# Side-chain requirements of a nanobody designed against ribosomal protein uS15

The starting design is a nanobody (VHH) modelled against the helices and C-terminal loop of uS15, a protein of the bacterial small ribosomal subunit. All structures and effects on binding described here are inferred by computation, and none is measured.

Target sequence: MSQTAQLIKPVQRHANDTGSPESQVAILTSRITQTSAHCEANPNDNHSRRGLIGMVNRRNKLLKYLKASSQERYEALIKKLGLRK

Starting nanobody: EVQLVESGGGLVQPGGSLRLSCAASGFFIVLSNMSWVRQAPGKGLEWIGRITHIDIINYNPSLKSLVTISRDNSKNTLYLQMNSLRAEDTATYYCAKGYEGADDYYDYSAMAYWGQGTTVTVSS

Predicted starting complex, target first:
């Protein structure tokens, strides 16, 4: 199973759902976690810091889109990924 | 080391507006749940609101019409915009960073780091 498939499987609405807001948020959440750890270990890597901010902004845009499209899907996603905390 | 420094306080006339800033260092505001809290002279703490790392904003219902929380992630800075200020809004205003994973956003014991505060005085 690809690394991408492992990241999206918990939030898939069906087996072939690879491009949904849920899938994209799950991928971004994993990459944000990895990049945050990198930025903490490398405080003068401003390129990675800018990338981190960009990924968070994109995830929040997707979450805003999903909330406007379906409150139910939005609530389920943020609960499954632990983002409400 | 986590540090929070509030600024922007001062004297303002009733009906006026003010924007407070909270400059953060030692952590990323973009990844954090942040709160505003105030304390009027001789009174207890009053929670104003919070913003989460996914831009969920919750306000004290009593203050919701008066305040707006925002942040500038590139400046690592949290803001509190206050409008239509009244004498009762005179207080010291604090920003606070919560413990990772804390769910009770108005539980002050769950707020690990506090700034020193900035004082707002509303007087004619």
């Amino acid at each position: 199973m690809s690394q991408t498939a492992q990241l999206i499987k918990p939030v898939q609405r069906h087996a072939n759902d690879t491009g949904s807001p849920e899938s994209q948020v799950a991928i971004l959440t994993s990459r944000i976690t990895q990049t945050s750890a990198h930025c903490e270990a490398n405080p003068n890597d401003n390129h990675s810091r800018r990338g981190l901010i960009g990924m968070v902004n994109r995830r929040n845009k997707l979450l805003k889109y999903l909330k406007a499209s379906s409150q139910e899907r939005y609530e389920a996603l943020i609960k499954k990924l632990g983002l409400r905390k | 080391e986590v540090q929070l420094v509030e600024s922007g306080g001062g004297l303002v006339q009733p009906g006026g507006s003010l924007r407070l800033s909270c400059a953060a260092s030692g952590f990323f505001i973009v990844l954090s749940n942040m709160s505003w809290v105030r304390q009027a002279p001789g009174k207890g703490l009053e929670w104003i609101g919070r913003i989460t790392h996914i831009d969920i904003i919750n306000y004290n219902p009593s203050l919701k019409s008066l305040v707006t929380i925002s942040r500038d992630n590139s400046k690592n800075t949290l803001y509190l915009q206050m409008n239509s200020l009244r004498a009762e809004d005179t207080a010291t205003y604090y920003c606070a960073k919560g413990y990772e994973g804390a769910d009770d956003y108005y539980d002050y014991s769950a707020m690990a780091y506090w700034g020193q505060g900035t004082t707002v005085t509303v007087s004619s």

Numbering is sequential along each chain and follows no antibody scheme. In CDR1, Phe28 rests against target Cys39, Arg49 and Leu52, and Val30 against target Val56. In CDR2, Ile54 meets a hydrophobic patch of target Leu63, Ile78 and Leu83. Beside it, His53 hydrogen-bonds to the target backbone at Leu83 and Lys85, and Asp55 to target Asn60.

1. Y99R replaces a CDR3 tyrosine that has no lasting contact with the target. The substitution is predicted to improve binding and is carried forward. Arg99 makes no steady contact either, so the interface contacts do not explain the gain.

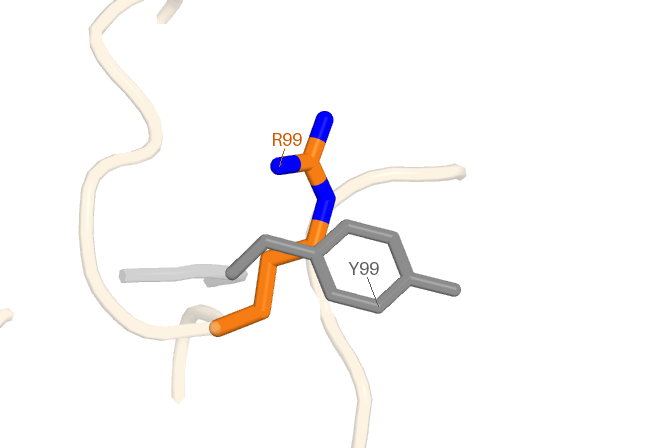
Y99R, with the old side chain gray and the new one orange; target residues, blue in close-ups, are too distant to appear here. Dashes in these pictures mark polar contacts in a single prediction; the description keeps to bonds found in a majority of the models.

2. L31Y, H53E and D103W alter three loops. Leu31 touches target Leu52, His53 hydrogen-bonds with target Asn60 and Leu83, and Asp103 lies against target Lys85. Predicted binding is greatly impaired relative to the best design so far. No reliable pose emerges; one possibility is that glutamate suits the target backbone poorly, since it cannot donate a side-chain hydrogen bond as histidine can.

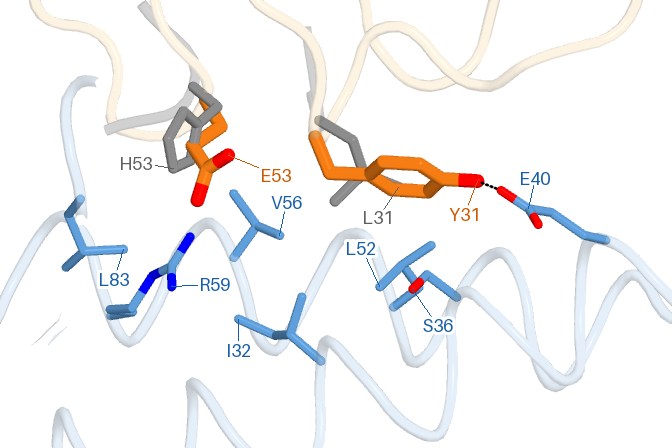
H53E and L31Y, with target residues including Leu52, Arg59 and Leu83.

3. F28R removes the ring lying on target Cys39, Arg49 and Leu52, and D103L removes the carboxylate beside target Lys85. The pair is predicted to impair binding severely. The mutant cannot be placed with confidence, but repulsion from target Arg49 and lost attraction to Lys85 are both plausible.

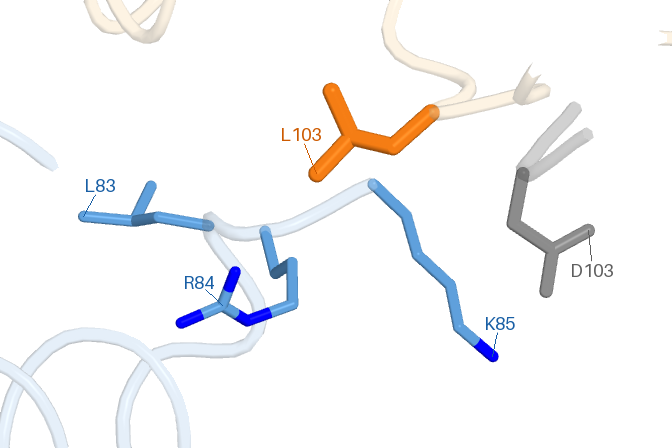
D103L, overlaid on the earlier pose, beside target Leu83, Arg84 and Lys85.

4. F28Y adds a hydroxyl to the same ring, while V30H changes the valine that meets target Val56. A large impairment of binding is predicted. The pose is uncertain, though both substitutions add bulk and polarity where the helical surface may prefer hydrocarbon.

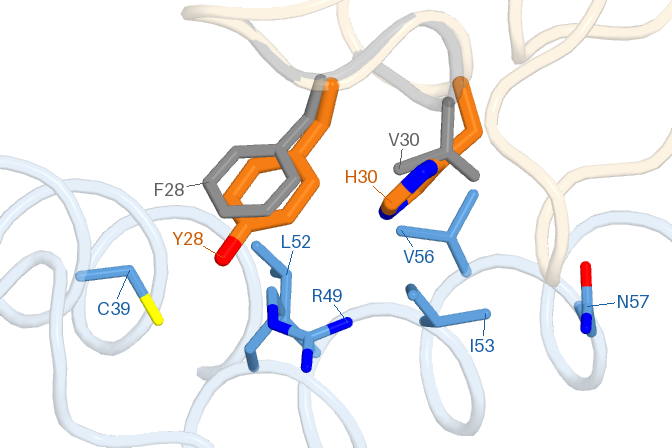
F28Y and V30H on the earlier pose, near target Cys39, Arg49, Leu52 and Val56.

5. V30I and L31H change neighbours that touch target Val56 and Leu52, respectively. Together they are predicted to impair binding greatly, leaving no dependable model of the complex. Isoleucine may crowd a site that fits valine, or histidine may be too polar a partner for target Leu52.

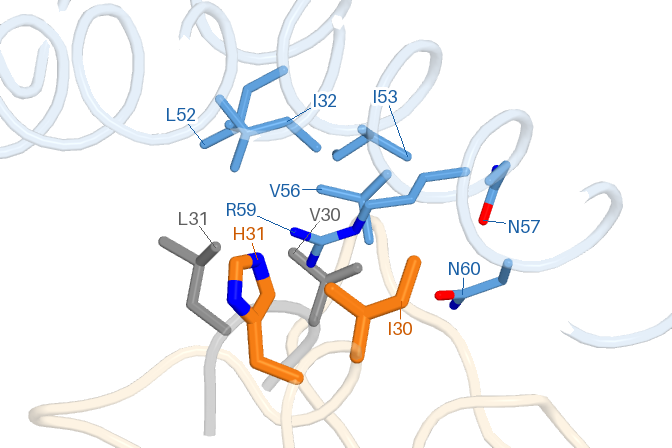
L31H and V30I, with target residues including Leu52, Ile53 and Val56.

6. F28K and V30L alter the CDR1 contacts around target Arg49 and Val56, and D55N neutralises the hydrogen-bond partner of target Asn60. Computed binding is heavily impaired. With no settled pose, the cause is unclear, although lysine, like arginine, would bring positive charge toward target Arg49.

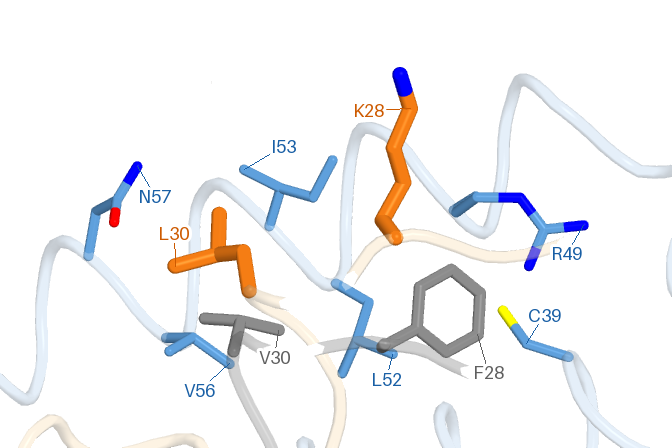
F28K and V30L near target Cys39, Arg49, Leu52 and Val56.

7. F28N replaces the ring on target Cys39, Arg49 and Leu52; N33V and D103S change residues that respectively graze and rest on target Lys85. This mutant is predicted to impair binding sharply. Its position is unresolved, but a small amide probably cannot supply the ring's nonpolar packing.

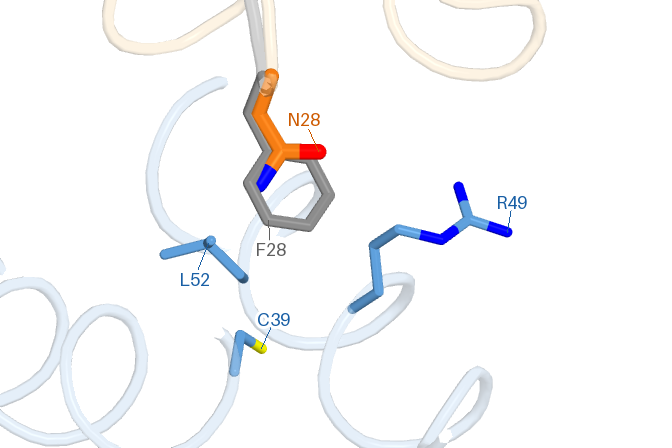
F28N with target Cys39, Arg49 and Leu52.

8. L31H, at the contact with target Leu52, is paired with G101S, at a CDR3 glycine that brushes target Lys85. The prediction is greatly impaired binding, with no trustworthy pose. Both His31 mutants fare alike, which suggests a preference for an aliphatic residue here, although neither isolates the substitution.

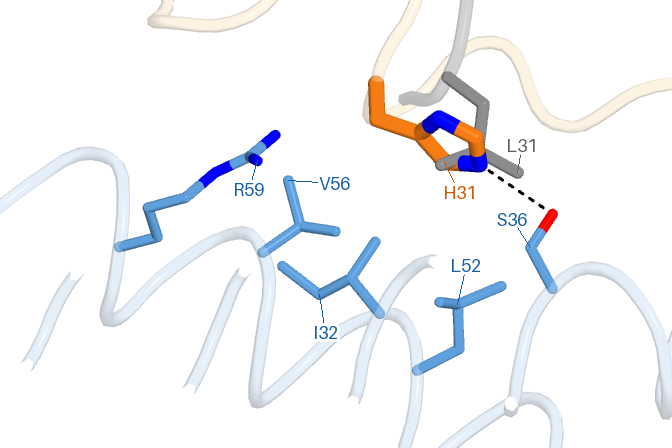
L31H among target Ile32, Ser36, Leu52, Val56 and Arg59.

9. V30I enlarges the residue on target Val56, and H53D replaces the histidine bonded to target Asn60 and Leu83. Binding is predicted to be severely impaired. New contacts cannot be assigned, but aspartate, like glutamate, may place negative charge near target backbone carbonyls. The added bulk of Ile30 could also be responsible.

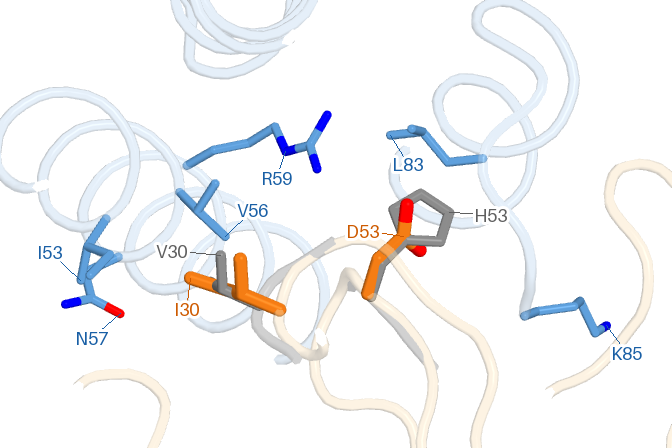
H53D and V30I, with target residues including Val56, Arg59, Leu83 and Lys85.

10. L31I reshapes the side chain on target Leu52, and I56Q changes a CDR2 residue in slight contact with target Tyr74 and Ile78. The pair is predicted to improve binding, and the mutant becomes the best design so far. Ile31 keeps its contact, Gln56 hydrogen-bonds to target Tyr74, and binder Val30 now also reaches target Leu52 and Ile53. Either the new bond or closer CDR1 packing could account for the gain.

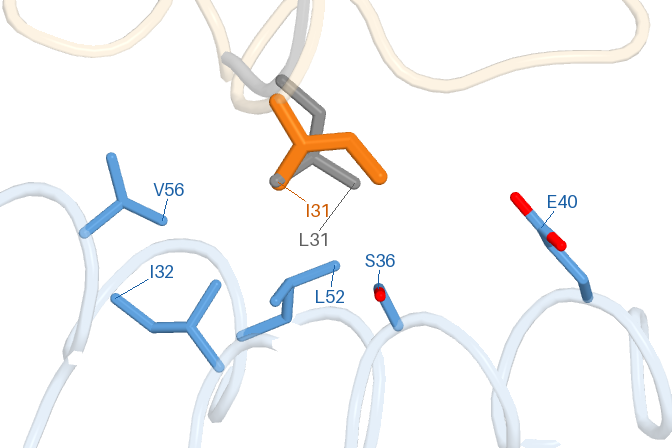
L31I among target Ile32, Ser36, Glu40, Leu52 and Val56.

11. I31N, I54L and Q56M alter the contacts with target Leu52, the patch around Leu63, and Tyr74, respectively. They are predicted to impair binding greatly. No pose is well supported, but asparagine offers less nonpolar surface, leucine branches differently from isoleucine, and methionine lacks the hydrogen-bonding amide; any of these may contribute.

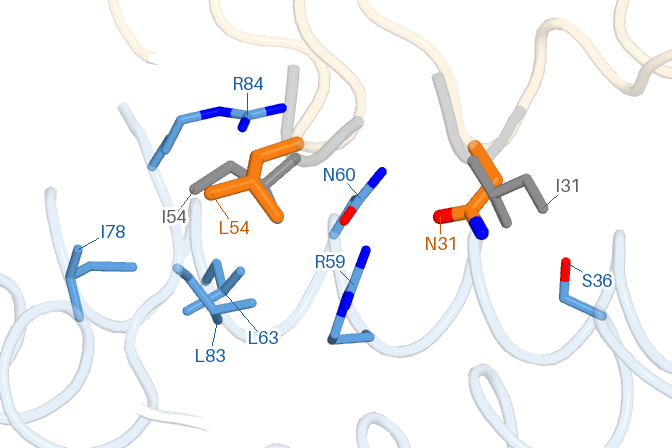
I54L and I31N, with target residues including Ser36, Leu63, Ile78 and Leu83.

12. F28L replaces the ring, now resting on target Cys39 and Arg49, while Q56I reverts the glutamine bonded to target Tyr74. Predicted binding is essentially unchanged, and the mutant is not kept. Leu28 lies against target Arg49, and Ile56 only skims target Tyr74 and Arg84. Neither the ring nor the bond appears indispensable, though opposing effects could cancel.

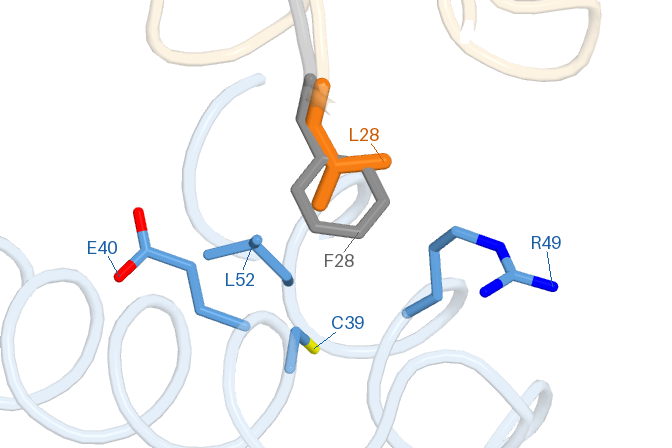
F28L with target Cys39, Glu40, Arg49 and Leu52.

13. F28L is combined with I29F and I31L. Beforehand, Phe28 touches target Cys39 and Arg49, Ile29 has no steady partner, and Ile31 touches target Leu52. Improved binding is predicted, and all three are carried forward. Leu28 settles against target Ser36, Cys39, Glu40 and Leu52; Phe29 makes no lasting contact; and Leu31 lightly meets target Ile32, Ser36, Leu52 and Val56. Framework Asn73 gains a hydrogen bond to target Asn57, and the His53 backbone gains one to target Asn60. In exchange, His53 loses a bond to target Arg59 and its packing against Leu83, and Asp55 loses its bond to target Asn60. The gain may therefore reflect a resettling of the whole interface.

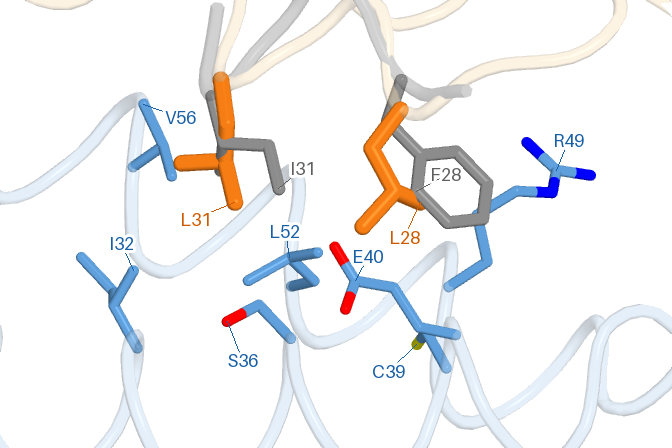
F28L and I31L, with target residues including Ser36, Cys39, Glu40 and Leu52.

14. Q56V replaces a glutamine that now only grazes target Tyr74, Ile78 and Arg84. The substitution is predicted to leave binding about the same, so Gln56 stays. Valine retains a faint contact with target Tyr74, suggesting that this position contributes little in the present pose.

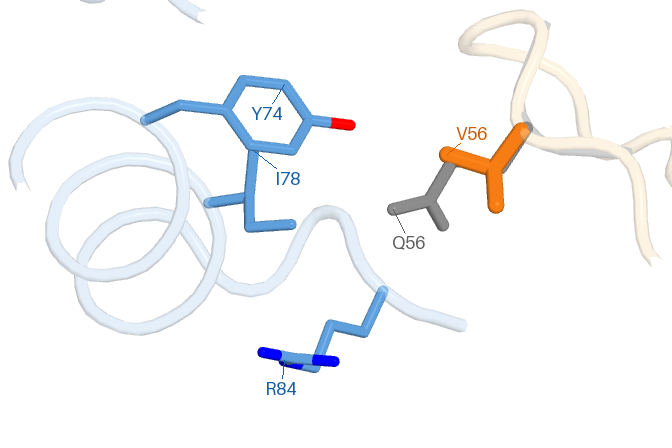
Q56V with target Tyr74, Ile78 and Arg84.

15. L28Y, V30L and Q56F enlarge three side chains: Leu28 beside target Cys39 and Leu52, Val30 on target Leu52, Ile53 and Val56, and Gln56 at the edge of target Tyr74. Modelled binding is greatly impaired. Tyr28 hydrogen-bonds to the target backbone at Cys39 and Glu40 but no longer packs against Ser36 or Leu52. Leu30 keeps the same partners, Phe56 reaches target Lys67, and the bond from Asn73 to target Asn57 disappears. The extra bulk may shift the nanobody enough to outweigh its new contacts.

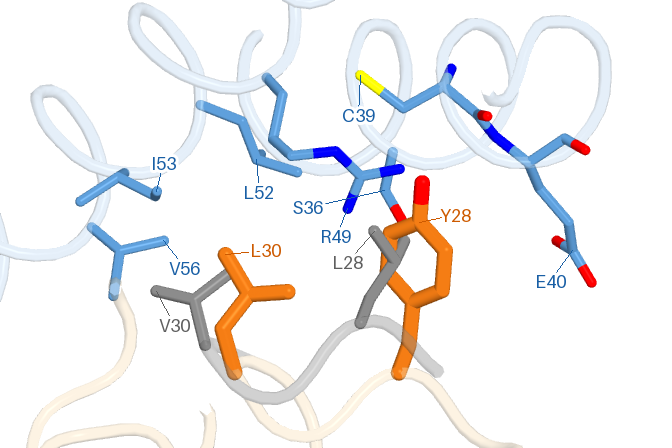
L28Y and V30L, with target residues including Cys39, Glu40, Leu52 and Val56.

16. N33Y and D55T change residues lightly touching target Lys85 and Asn60, respectively, and I54Q replaces the isoleucine on target Leu63, Ile78 and Leu83. The combination is predicted to impair binding severely and is not kept. No reliable pose results; a polar amide on that hydrophobic patch is a likely cost, though it is not tested alone.

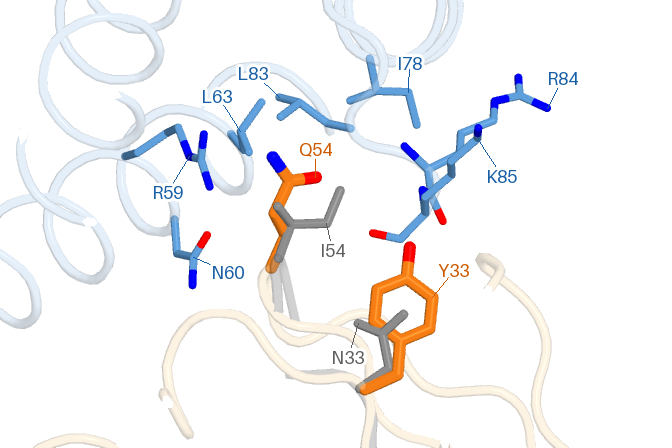
I54Q and N33Y on the earlier pose, near target Leu63, Ile78, Leu83 and Lys85.

The best design overall is mutant 13, which differs from the start by F28L, I29F, I56Q and Y99R. Its predicted binding is greatly improved over the start, and its interface is modelled with confidence.

Final nanobody: EVQLVESGGGLVQPGGSLRLSCAASGFLFVLSNMSWVRQAPGKGLEWIGRITHIDQINYNPSLKSLVTISRDNSKNTLYLQMNSLRAEDTATYYCAKGREGADDYYDYSAMAYWGQGTTVTVSS

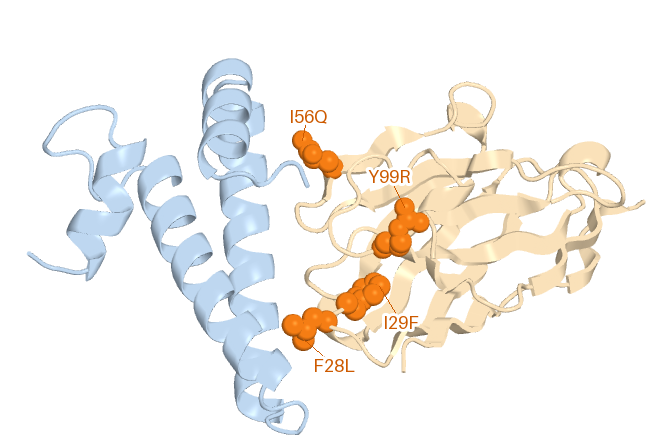
The final complex, with the target pale blue, the nanobody pale orange and side chains differing from the start as orange spheres.

Against this target, the predictions favor compact aliphatic side chains on two surfaces. In CDR1, Leu28 and Val30 cover the target helices around Cys39, Leu52 and Val56, with phenylalanine also accepted at binder position 28 and leucine or isoleucine at 31. In CDR2, Ile54 covers target Leu63, Ile78 and Leu83. Hydrogen bonds complete the interface, from His53 to target Asn60 and the Lys85 backbone, and from Asn73 to target Asn57. Binder position 56 accepts glutamine or valine, and arginine is favored over tyrosine at 99 despite making no steady contact.

The predictions disfavor mutants with charged or polar residues at binder positions 28 and 31, residues larger than valine at 30, acidic residues at 53, or leucine or glutamine at 54. These cautions all come from combined substitutions, so they describe patterns without establishing the cost of any single change.